Side-chain choices for a minibinder against a RelE/ParE family toxin

An isoleucine on a strand of the target offered a binder both a greasy side chain to lean against and exposed backbone for hydrogen bonding. The target was a type II toxin-antitoxin system toxin of the RelE/ParE family, from Sphingobacteriaceae, and the binder was a helical protein of 75 residues. All structures and binding effects described here were computed predictions, not measurements.

Target sequence: MKYSMAKTIVWSESAKIDLIAIKAFFDNRNKSSIYSTKLLKTIRNSARLIEKYPDAGIDTNIVGLQGLIAGNYILFFRHKENYILILTVWDSRRNPEQLESILRR

Starting binder: SRREREELRRYLEREKRVMRERLEGLSPEIRRRFRRRLDRIFEMLDSGAPEGDVLRRFQELQREVLEEVRRAAAQ

Predicted complex (target, then binder):
């Protein structure tokens, strides 16, 4: 039996921390989890598009690093041999100079 | 597949709304230019163009909108 396997998405620890911080921010600001729950679902659903269309990402000026835009956020990711690693969930309104220091880890 | 196309369309419709909100603070000329490009991308989807190509073009448009918003904010 022959299997054709799409690369799976793996969320780095830094990206998981980013999601937790995003949720906490909106839950505190809105005094409700309604918006943050919808936002995180949207971000996770957008990540599945990277699995389906791995070549559709935007190139960056950092070698091997691509992005997928989801609302006010950019999912930065790298292709690994057997999986796609999401390195960070970046707020597109933040100072881009901070991005390189986050991605060094 | 039909399910994959529906998932892509839902993403594009959601992101179109976000993009339109970002454009509200920009000149009418800029808004018209981006809206025309957005319409062409949806025409590609509706006419059966390869979904990866549709998504890539949409992502390129999104990046250009973000750059335009940043440029306007720098004024």
């Amino acid at each position: 039996m022959k299997y054709s396997m799409a690369k799976t998405i793996v969320w780095s620890e830094s990206a998981k921390i980013d999601l937790i911080a995003i949720k906490a921010f909106f839950d505190n600001r809105n005094k409700s989890s309604i918006y943050s729950t919808k936002l995180l679902k949207t971000i996770r659903n957008s990540a599945r598009l990277i699995e389906k269309y791995p070549d559709a990402g935007i190139d960056t000026n950092i070698v091997g690093l691509q992005g997928l835009i989801a609302g006010n956020y950019i999912l930065f990711f790298r292709h690994k041999e057997n999986y796609i690693l999401i390195l960070t969930v970046w707020d597109s309104r933040r100072n881009p100079e901070q991005l390189e220091s986050i991605l060094r880890r | 597949s039909r399910r994959e196309r529906e998932e892509l369309r839902r993403y594009l419709e959601r992101e179109k709304r976000v993009m339109r909100e970002r454009l509200e603070g920009l000149s009418p000329e800029i808004r018209r230019r981006f809206r025309r490009r957005l319409d062409r991308i949806f025409e590609m989807l509706d006419s059966g163009a390869p979904e990866g190509d549709v998504l890539r073009r949409f992502q390129e448009l999104q990046r250009e909108v973000l750059e335009e918003v940043r440029r306007a904010a720098a004024q």

That isoleucine was the target's Ile69. The binder's first helix ran past the target's Thr42, Leu49, Lys52 and the loop at Gly71, while its third helix faced Tyr53, Ala56, Ile58 and Ile69. Each step made substitutions in the template, meaning the best binder so far, and was judged against it.

Step 1. With glutamate in place of Arg71, the predicted interface became neither stronger nor weaker. This position, late in the binder's third helix, had no steady contact with the target as either residue, which probably explained why reversing its charge mattered so little. The starting design remained the template.

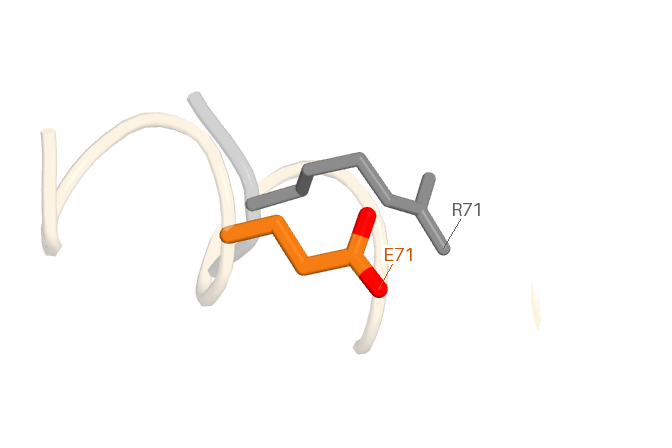
Glutamate in place of binder Arg71, with no target residue near enough to draw; close-ups show the old side chain in gray, the new in orange and target residues in blue. In every panel, a dashed line is a polar contact in that particular model; the text counts only contacts that most of the models share.

Step 2. Alanine in place of Arg70 greatly boosted predicted affinity. In the third helix, the arginine had only grazed the target's Ser92 and Pro96, and the alanine just brushed Glu100. Elsewhere, binder Arg22 exchanged a hydrogen bond to the target's Gly71 backbone for one to Ser92, binder Leu55 reached Leu49, and binder Arg63 bonded to the Asp59 backbone, although Glu4 and Tyr11 lost some packing. Removing a long, charged, poorly engaged side chain may have let the helices settle better. This became the template.

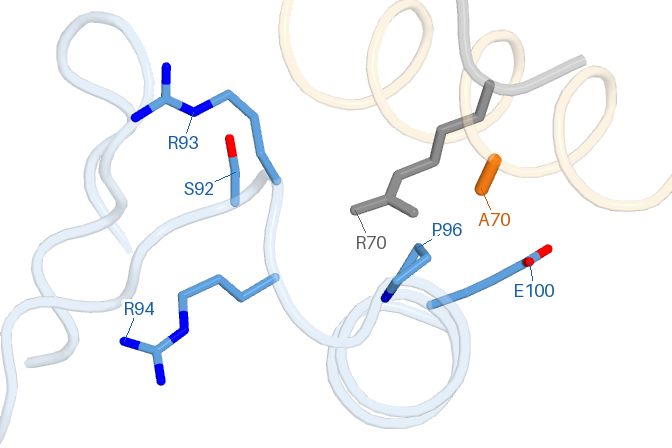
Alanine in place of binder Arg70, near the target's Ser92, Pro96 and Glu100.

Step 3. With phenylalanine in place of Tyr11 and histidine in place of Leu55, predicted affinity went down sharply. In the first helix, Phe11 still touched the target's Leu49 but lacked the hydroxyl that had bonded to the Ile69 backbone. In the third, His55 kept the target's Tyr53 and Ala56 but lost Leu49. A polar ring plausibly suited that hydrophobic patch poorly, though this step alone could not separate the two effects. Neither was kept.

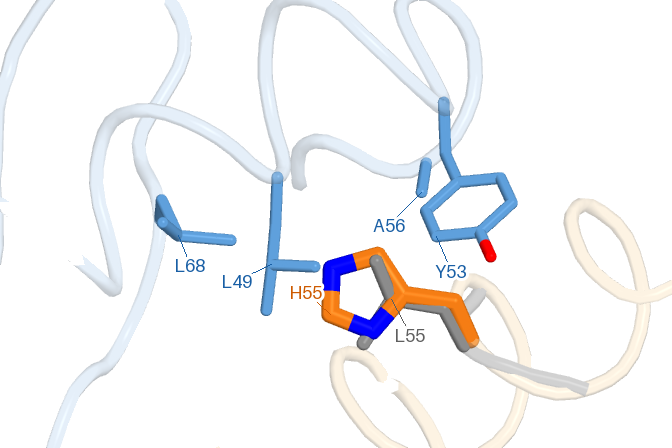
Histidine in place of binder Leu55, with the target's Leu49, Tyr53, Ala56 and Leu68.

Step 4. With arginine in place of Glu15, the modelled interface became weaker. Both residues reached from the first helix to the target's Ala70, but only glutamate bonded to the Gly71 backbone. Binder Tyr11 also shifted its hydrogen bond from the target's Ile69 to Ser46, while binder Gln62 gained one to Ile69. Arginine, long and unable to accept a hydrogen bond through its side chain, seemed a poor partner for this loop. The template stood.

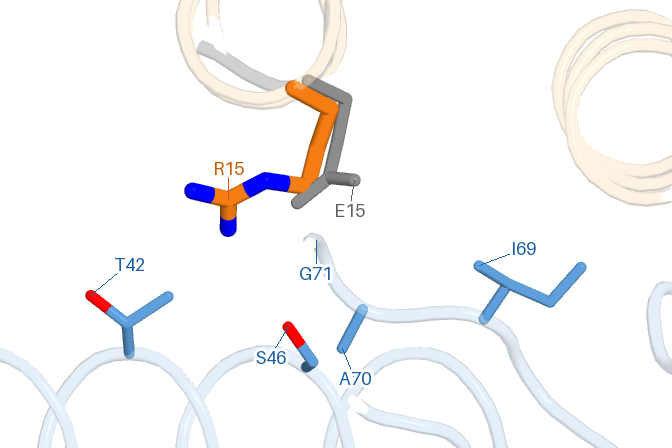
Arginine in place of binder Glu15, beside the target's Ile69, Ala70 and Gly71.

Step 5. Tyrosine in place of Gln59, together with phenylalanine in place of Gln62, compromised predicted affinity. Both sat in the third helix, facing the target's strand. Tyr59 retained Leu68, Ile69 and the backbone hydrogen bond there, and spread onto Ala56, Gly57 and Ile58; Phe62 stayed against Ile69. However, binder Leu55 lost the target's Leu49, Leu66 lost Ile69, and Arg22 lost Asn72. The rings may have gained their contacts by displacing their neighbors, and the pair was dropped.

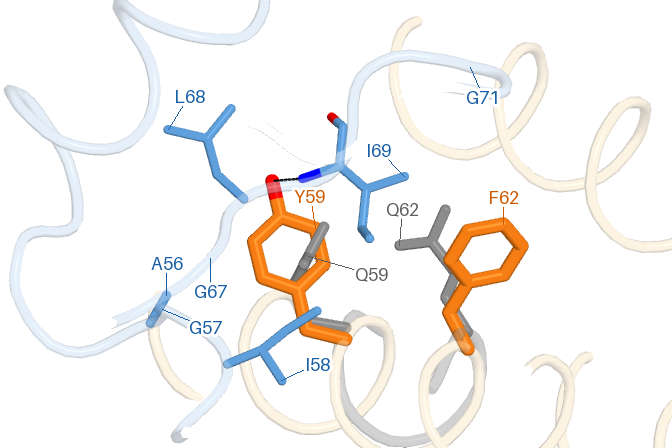
Tyrosine in place of binder Gln59 and phenylalanine in place of Gln62, with the target's Ala56, Ile58, Leu68 and Ile69.

Step 6. With asparagine in place of Glu15, computed affinity went up. The shorter side chain gave up contact with the target's Ala70 but preserved the hydrogen bond to the Gly71 backbone. Binder Glu4 and Tyr11 regained contact with the target's Lys52 and Ser46, respectively. Read alongside step 4, this suggested that the bond mattered, and that a neutral amide could supply it without the cost of stripping water from a charge. Asn15 joined Ala70 in the template.

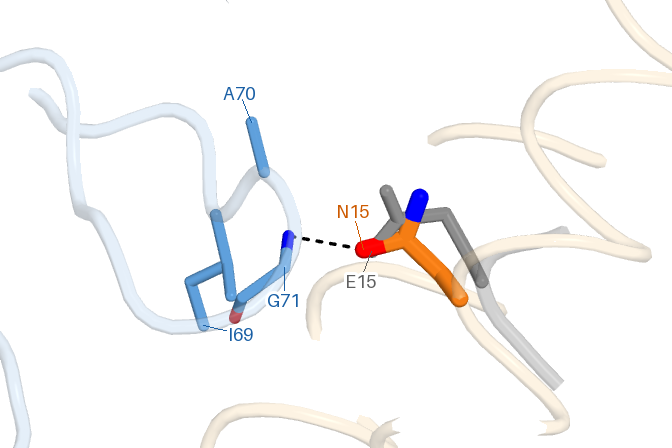
Asparagine in place of binder Glu15, beside the target's Ile69, Ala70 and Gly71.

Step 7. With asparagine in place of Gln59, the predicted interface became weaker. Glutamine had lain against the target's Leu68 and Ile69 and bonded to the Ile69 backbone. Asparagine, one methylene shorter, turned to Ile58 and the Ala56 backbone, and binder Leu55 lost the target's Leu49. The chemistry was alike, so reach was the likely problem. Gln59 stayed.

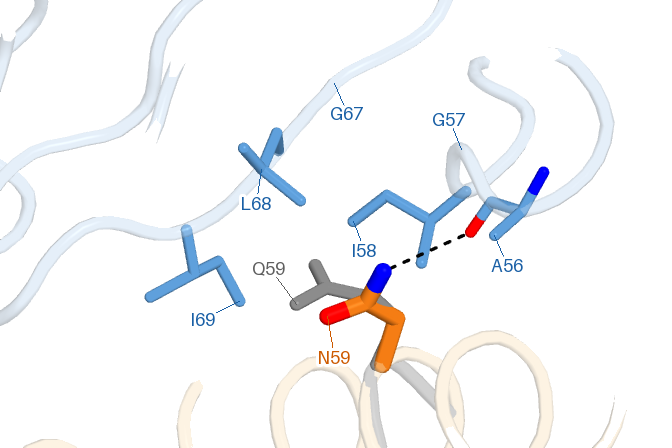
Asparagine in place of binder Gln59, with the target's Ala56, Ile58, Leu68 and Ile69.

Step 8. Glutamine in place of Arg14, combined with phenylalanine in place of Leu55, reduced predicted affinity. In the first helix, Arg14 had rested on the target's Thr42, which Gln14 scarcely reached. Phe55 kept leucine's partners and added the target's Leu68, but binder Arg56 lost its hydrogen bond to the Asp55 backbone and binder Gln59 lost packing against Ile69. Either the shorter reach at 14 or crowding at 55 could have been responsible. Both were discarded.

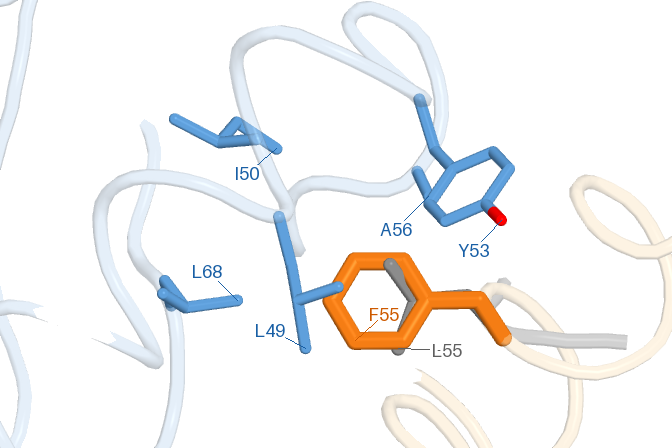
Phenylalanine in place of binder Leu55, among the target's Leu49, Tyr53, Ala56 and Leu68.

Step 9. With leucine in place of Glu51, predicted affinity held steady. Early in the third helix, glutamate had both touched the target's Tyr53 and hydrogen-bonded to it; leucine only touched it. An exposed hydrogen bond competes with water, so nonpolar contact with the ring may have been worth about as much. The template kept Glu51.

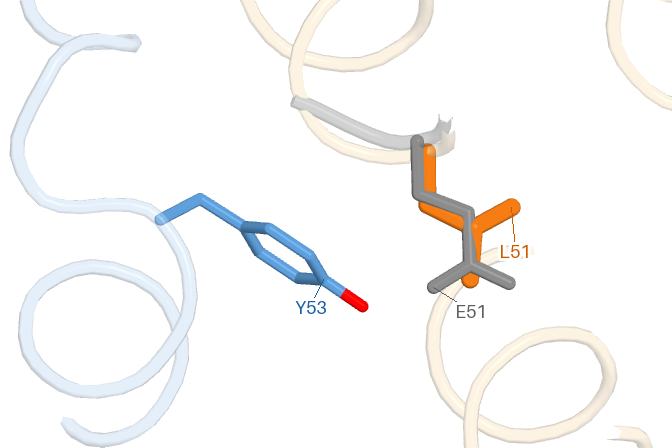
Leucine in place of binder Glu51, next to the target's Tyr53.

Step 10. With arginine in place of Gln62 and isoleucine in place of Leu66, the modelled interface became much weaker. Both third-helix positions still met the target's Ile69. Arg62 added a hydrogen bond to the Gly71 backbone, and Ile66 exchanged Ser92 for Leu99 and Leu103. These contacts did not explain the loss. Partly burying a charge, or putting a beta-branched residue in a helix, might have carried a cost. Neither was retained.

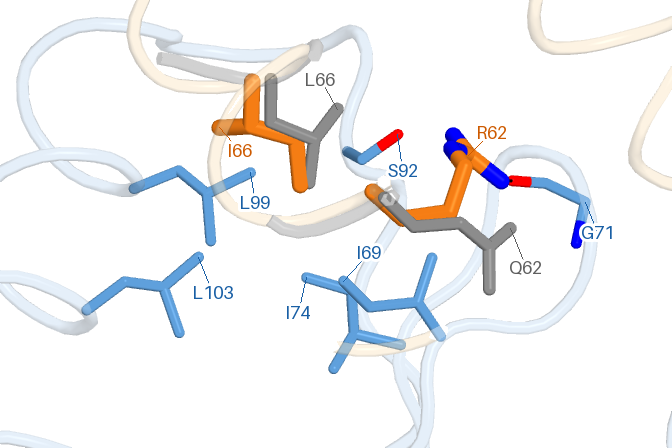
Arginine in place of binder Gln62 and isoleucine in place of Leu66, with the target's Ile69, Gly71, Ser92, Leu99 and Leu103.

Step 11. Lysine in place of Glu4, with leucine in place of Arg56, compromised computed affinity. Near the start of the first helix, Lys4 touched the target's Tyr53 as well as Lys52, bringing like charges together. In the third helix, Leu56 still met the target's Ala56 but could not make arginine's hydrogen bond to the Asp55 backbone. Binder Arg63 also lost its bond to the target's Asp59. Either substitution could have hurt, and the template was unchanged.

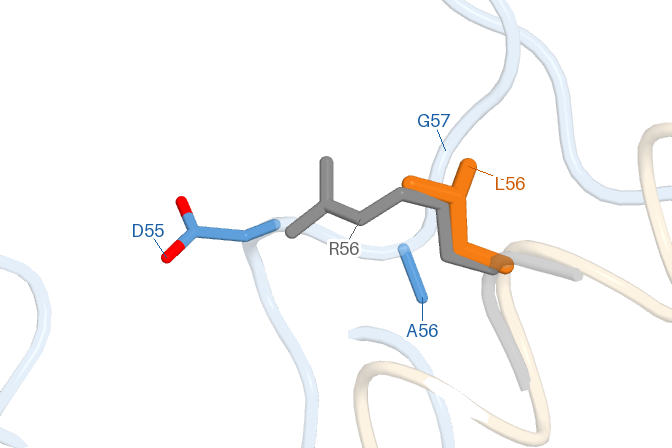
Leucine in place of binder Arg56, beside the target's Asp55, Ala56 and Gly57.

Step 12. With tryptophan in place of both Leu55 and Gln59, predicted affinity fell steeply. The binder could no longer be placed reliably on the target, so no new contacts could be read. The original residues, a helical turn apart, had covered the target's surface from Leu49 to Ile69, and two such large rings probably exceeded the room there. The pair was dropped.

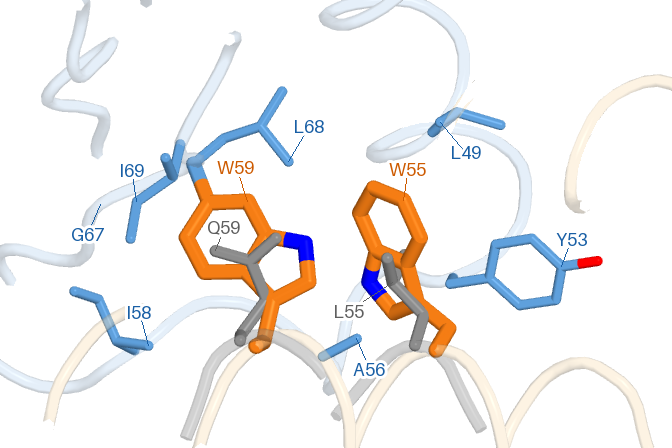
Tryptophan in place of binder Leu55 and Gln59, with the target's Leu49, Tyr53, Ala56, Leu68 and Ile69.

Step 13. With asparagine in place of Arg22, the predicted interface became weaker. Arginine had stretched from the first helix to hydrogen-bond with the target's Asn72 and Ser92, whereas asparagine only skimmed Asn72. Bridging these separate loops apparently required a long donor, and Arg22 stayed.

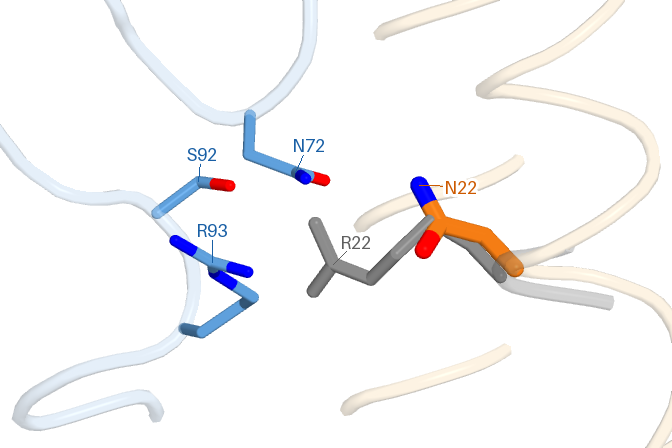
Asparagine in place of binder Arg22, near the target's Asn72, Ser92 and Arg93.

Step 14. Phenylalanine in place of Tyr11, together with isoleucine in place of Val65, boosted predicted affinity. Phe11 gave up the hydrogen bond to the target's Ile69 but kept Ser46 and Leu49 and added Ala70. Binder Gln62 now bonded to the Ile69 backbone, and Asn15 also reached the target's Ala70. Position 65, in the third helix, had no steady target contact before or after, so any contribution was presumably indirect. Neither substitution could take sole credit, but the hydroxyl looked dispensable here, making His55 the likelier culprit in step 3. Both entered the template.

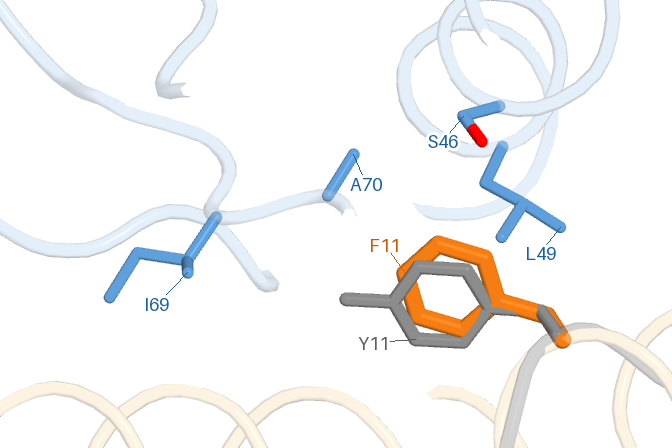
Phenylalanine in place of binder Tyr11, with the target's Ser46, Leu49, Ile69 and Ala70.

Step 15. With phenylalanine in place of Gln59 and glutamate in place of Leu66, computed affinity went down sharply. No trustworthy arrangement of the complex emerged. Both original residues had leaned on the target's Ile69. Phenylalanine could not supply glutamine's side-chain hydrogen bond, and glutamate put a charge where a hydrophobic contact had been; either might have unseated the helix. Neither was kept.

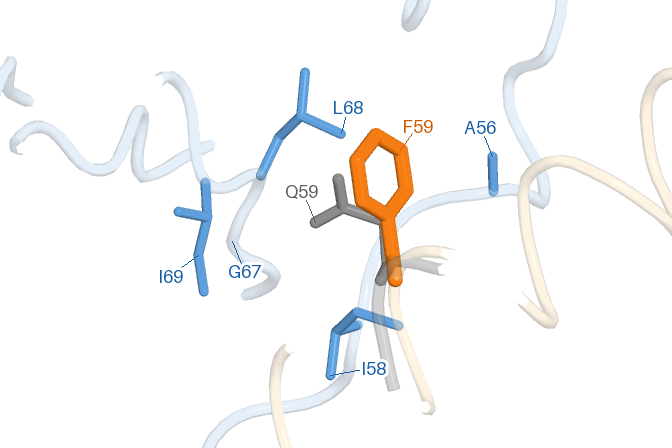
Phenylalanine in place of binder Gln59, with the target's Ile58, Leu68 and Ile69.

Step 16. With leucine in place of Glu51, now on the newer template, the predicted interface became neither stronger nor weaker. Leucine again kept contact with the target's Tyr53 without the hydrogen bond, while binder Arg63 gained a bond to the Leu103 backbone. Agreement with step 9 suggested a tolerant position. Glu51 remained.

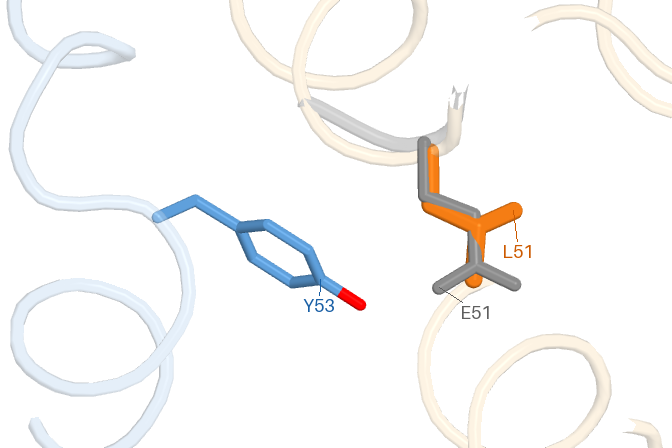
Leucine in place of binder Glu51, against the target's Tyr53.

Step 17. Isoleucine in place of Arg56 compromised predicted affinity. Like leucine in step 11, it stayed against the target's Ala56 but lost the hydrogen bond to the Asp55 backbone. Made alone, this substitution gave clearer evidence that the target's acidic loop preferred a positively charged donor to a hydrophobic side chain. Arg56 stayed.

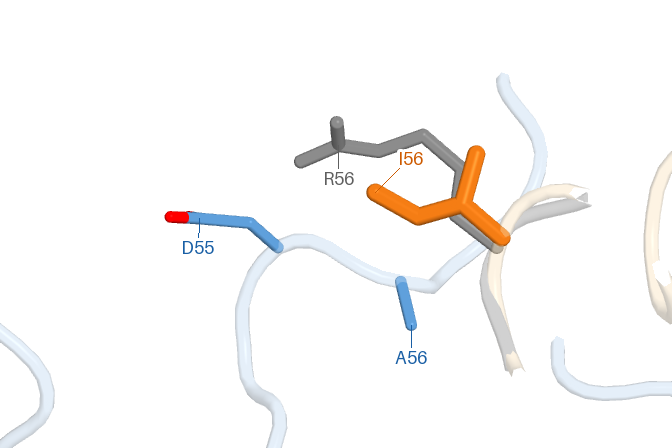
Isoleucine in place of binder Arg56, beside the target's Asp55 and Ala56.

The best design overall was the template from step 14, carrying Phe11, Asn15, Ile65 and Ala70. It was predicted to bind far better than the start, with a confidently modelled interface.

Final binder: SRREREELRRFLERNKRVMRERLEGLSPEIRRRFRRRLDRIFEMLDSGAPEGDVLRRFQELQREILEEVARAAAQ

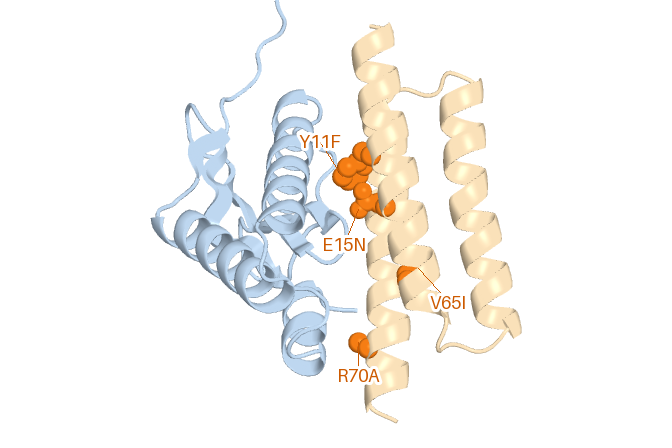
The final complex, with the target in pale blue, the binder in pale orange and side chains that differ from the start as orange spheres.

The predictions favored a binder that gathered around the target's Ile69, with glutamines at 59 and 62 bonding to its backbone and Leu66 against its side chain. For the patch around the target's Leu49, they favored an aromatic ring at binder position 11 and leucine at 55. The target's loops called for well-matched polar groups: a short, neutral amide at binder position 15 for Gly71, arginine at 22 for Asn72 and Ser92, and arginine at 56 for Asp55. A small residue suited position 70, while 51 and 71 tolerated the changes tried. Binder Glu7 formed a salt bridge with the target's Lys52 but was never varied.

The predictions disfavored arginine at 15, shortening 22 or 59, and hydrophobic residues at 56. Rings at 55 or 59 and charges at 62 or 66 also looked best avoided, even where they added contacts, although these were tested only in paired substitutions.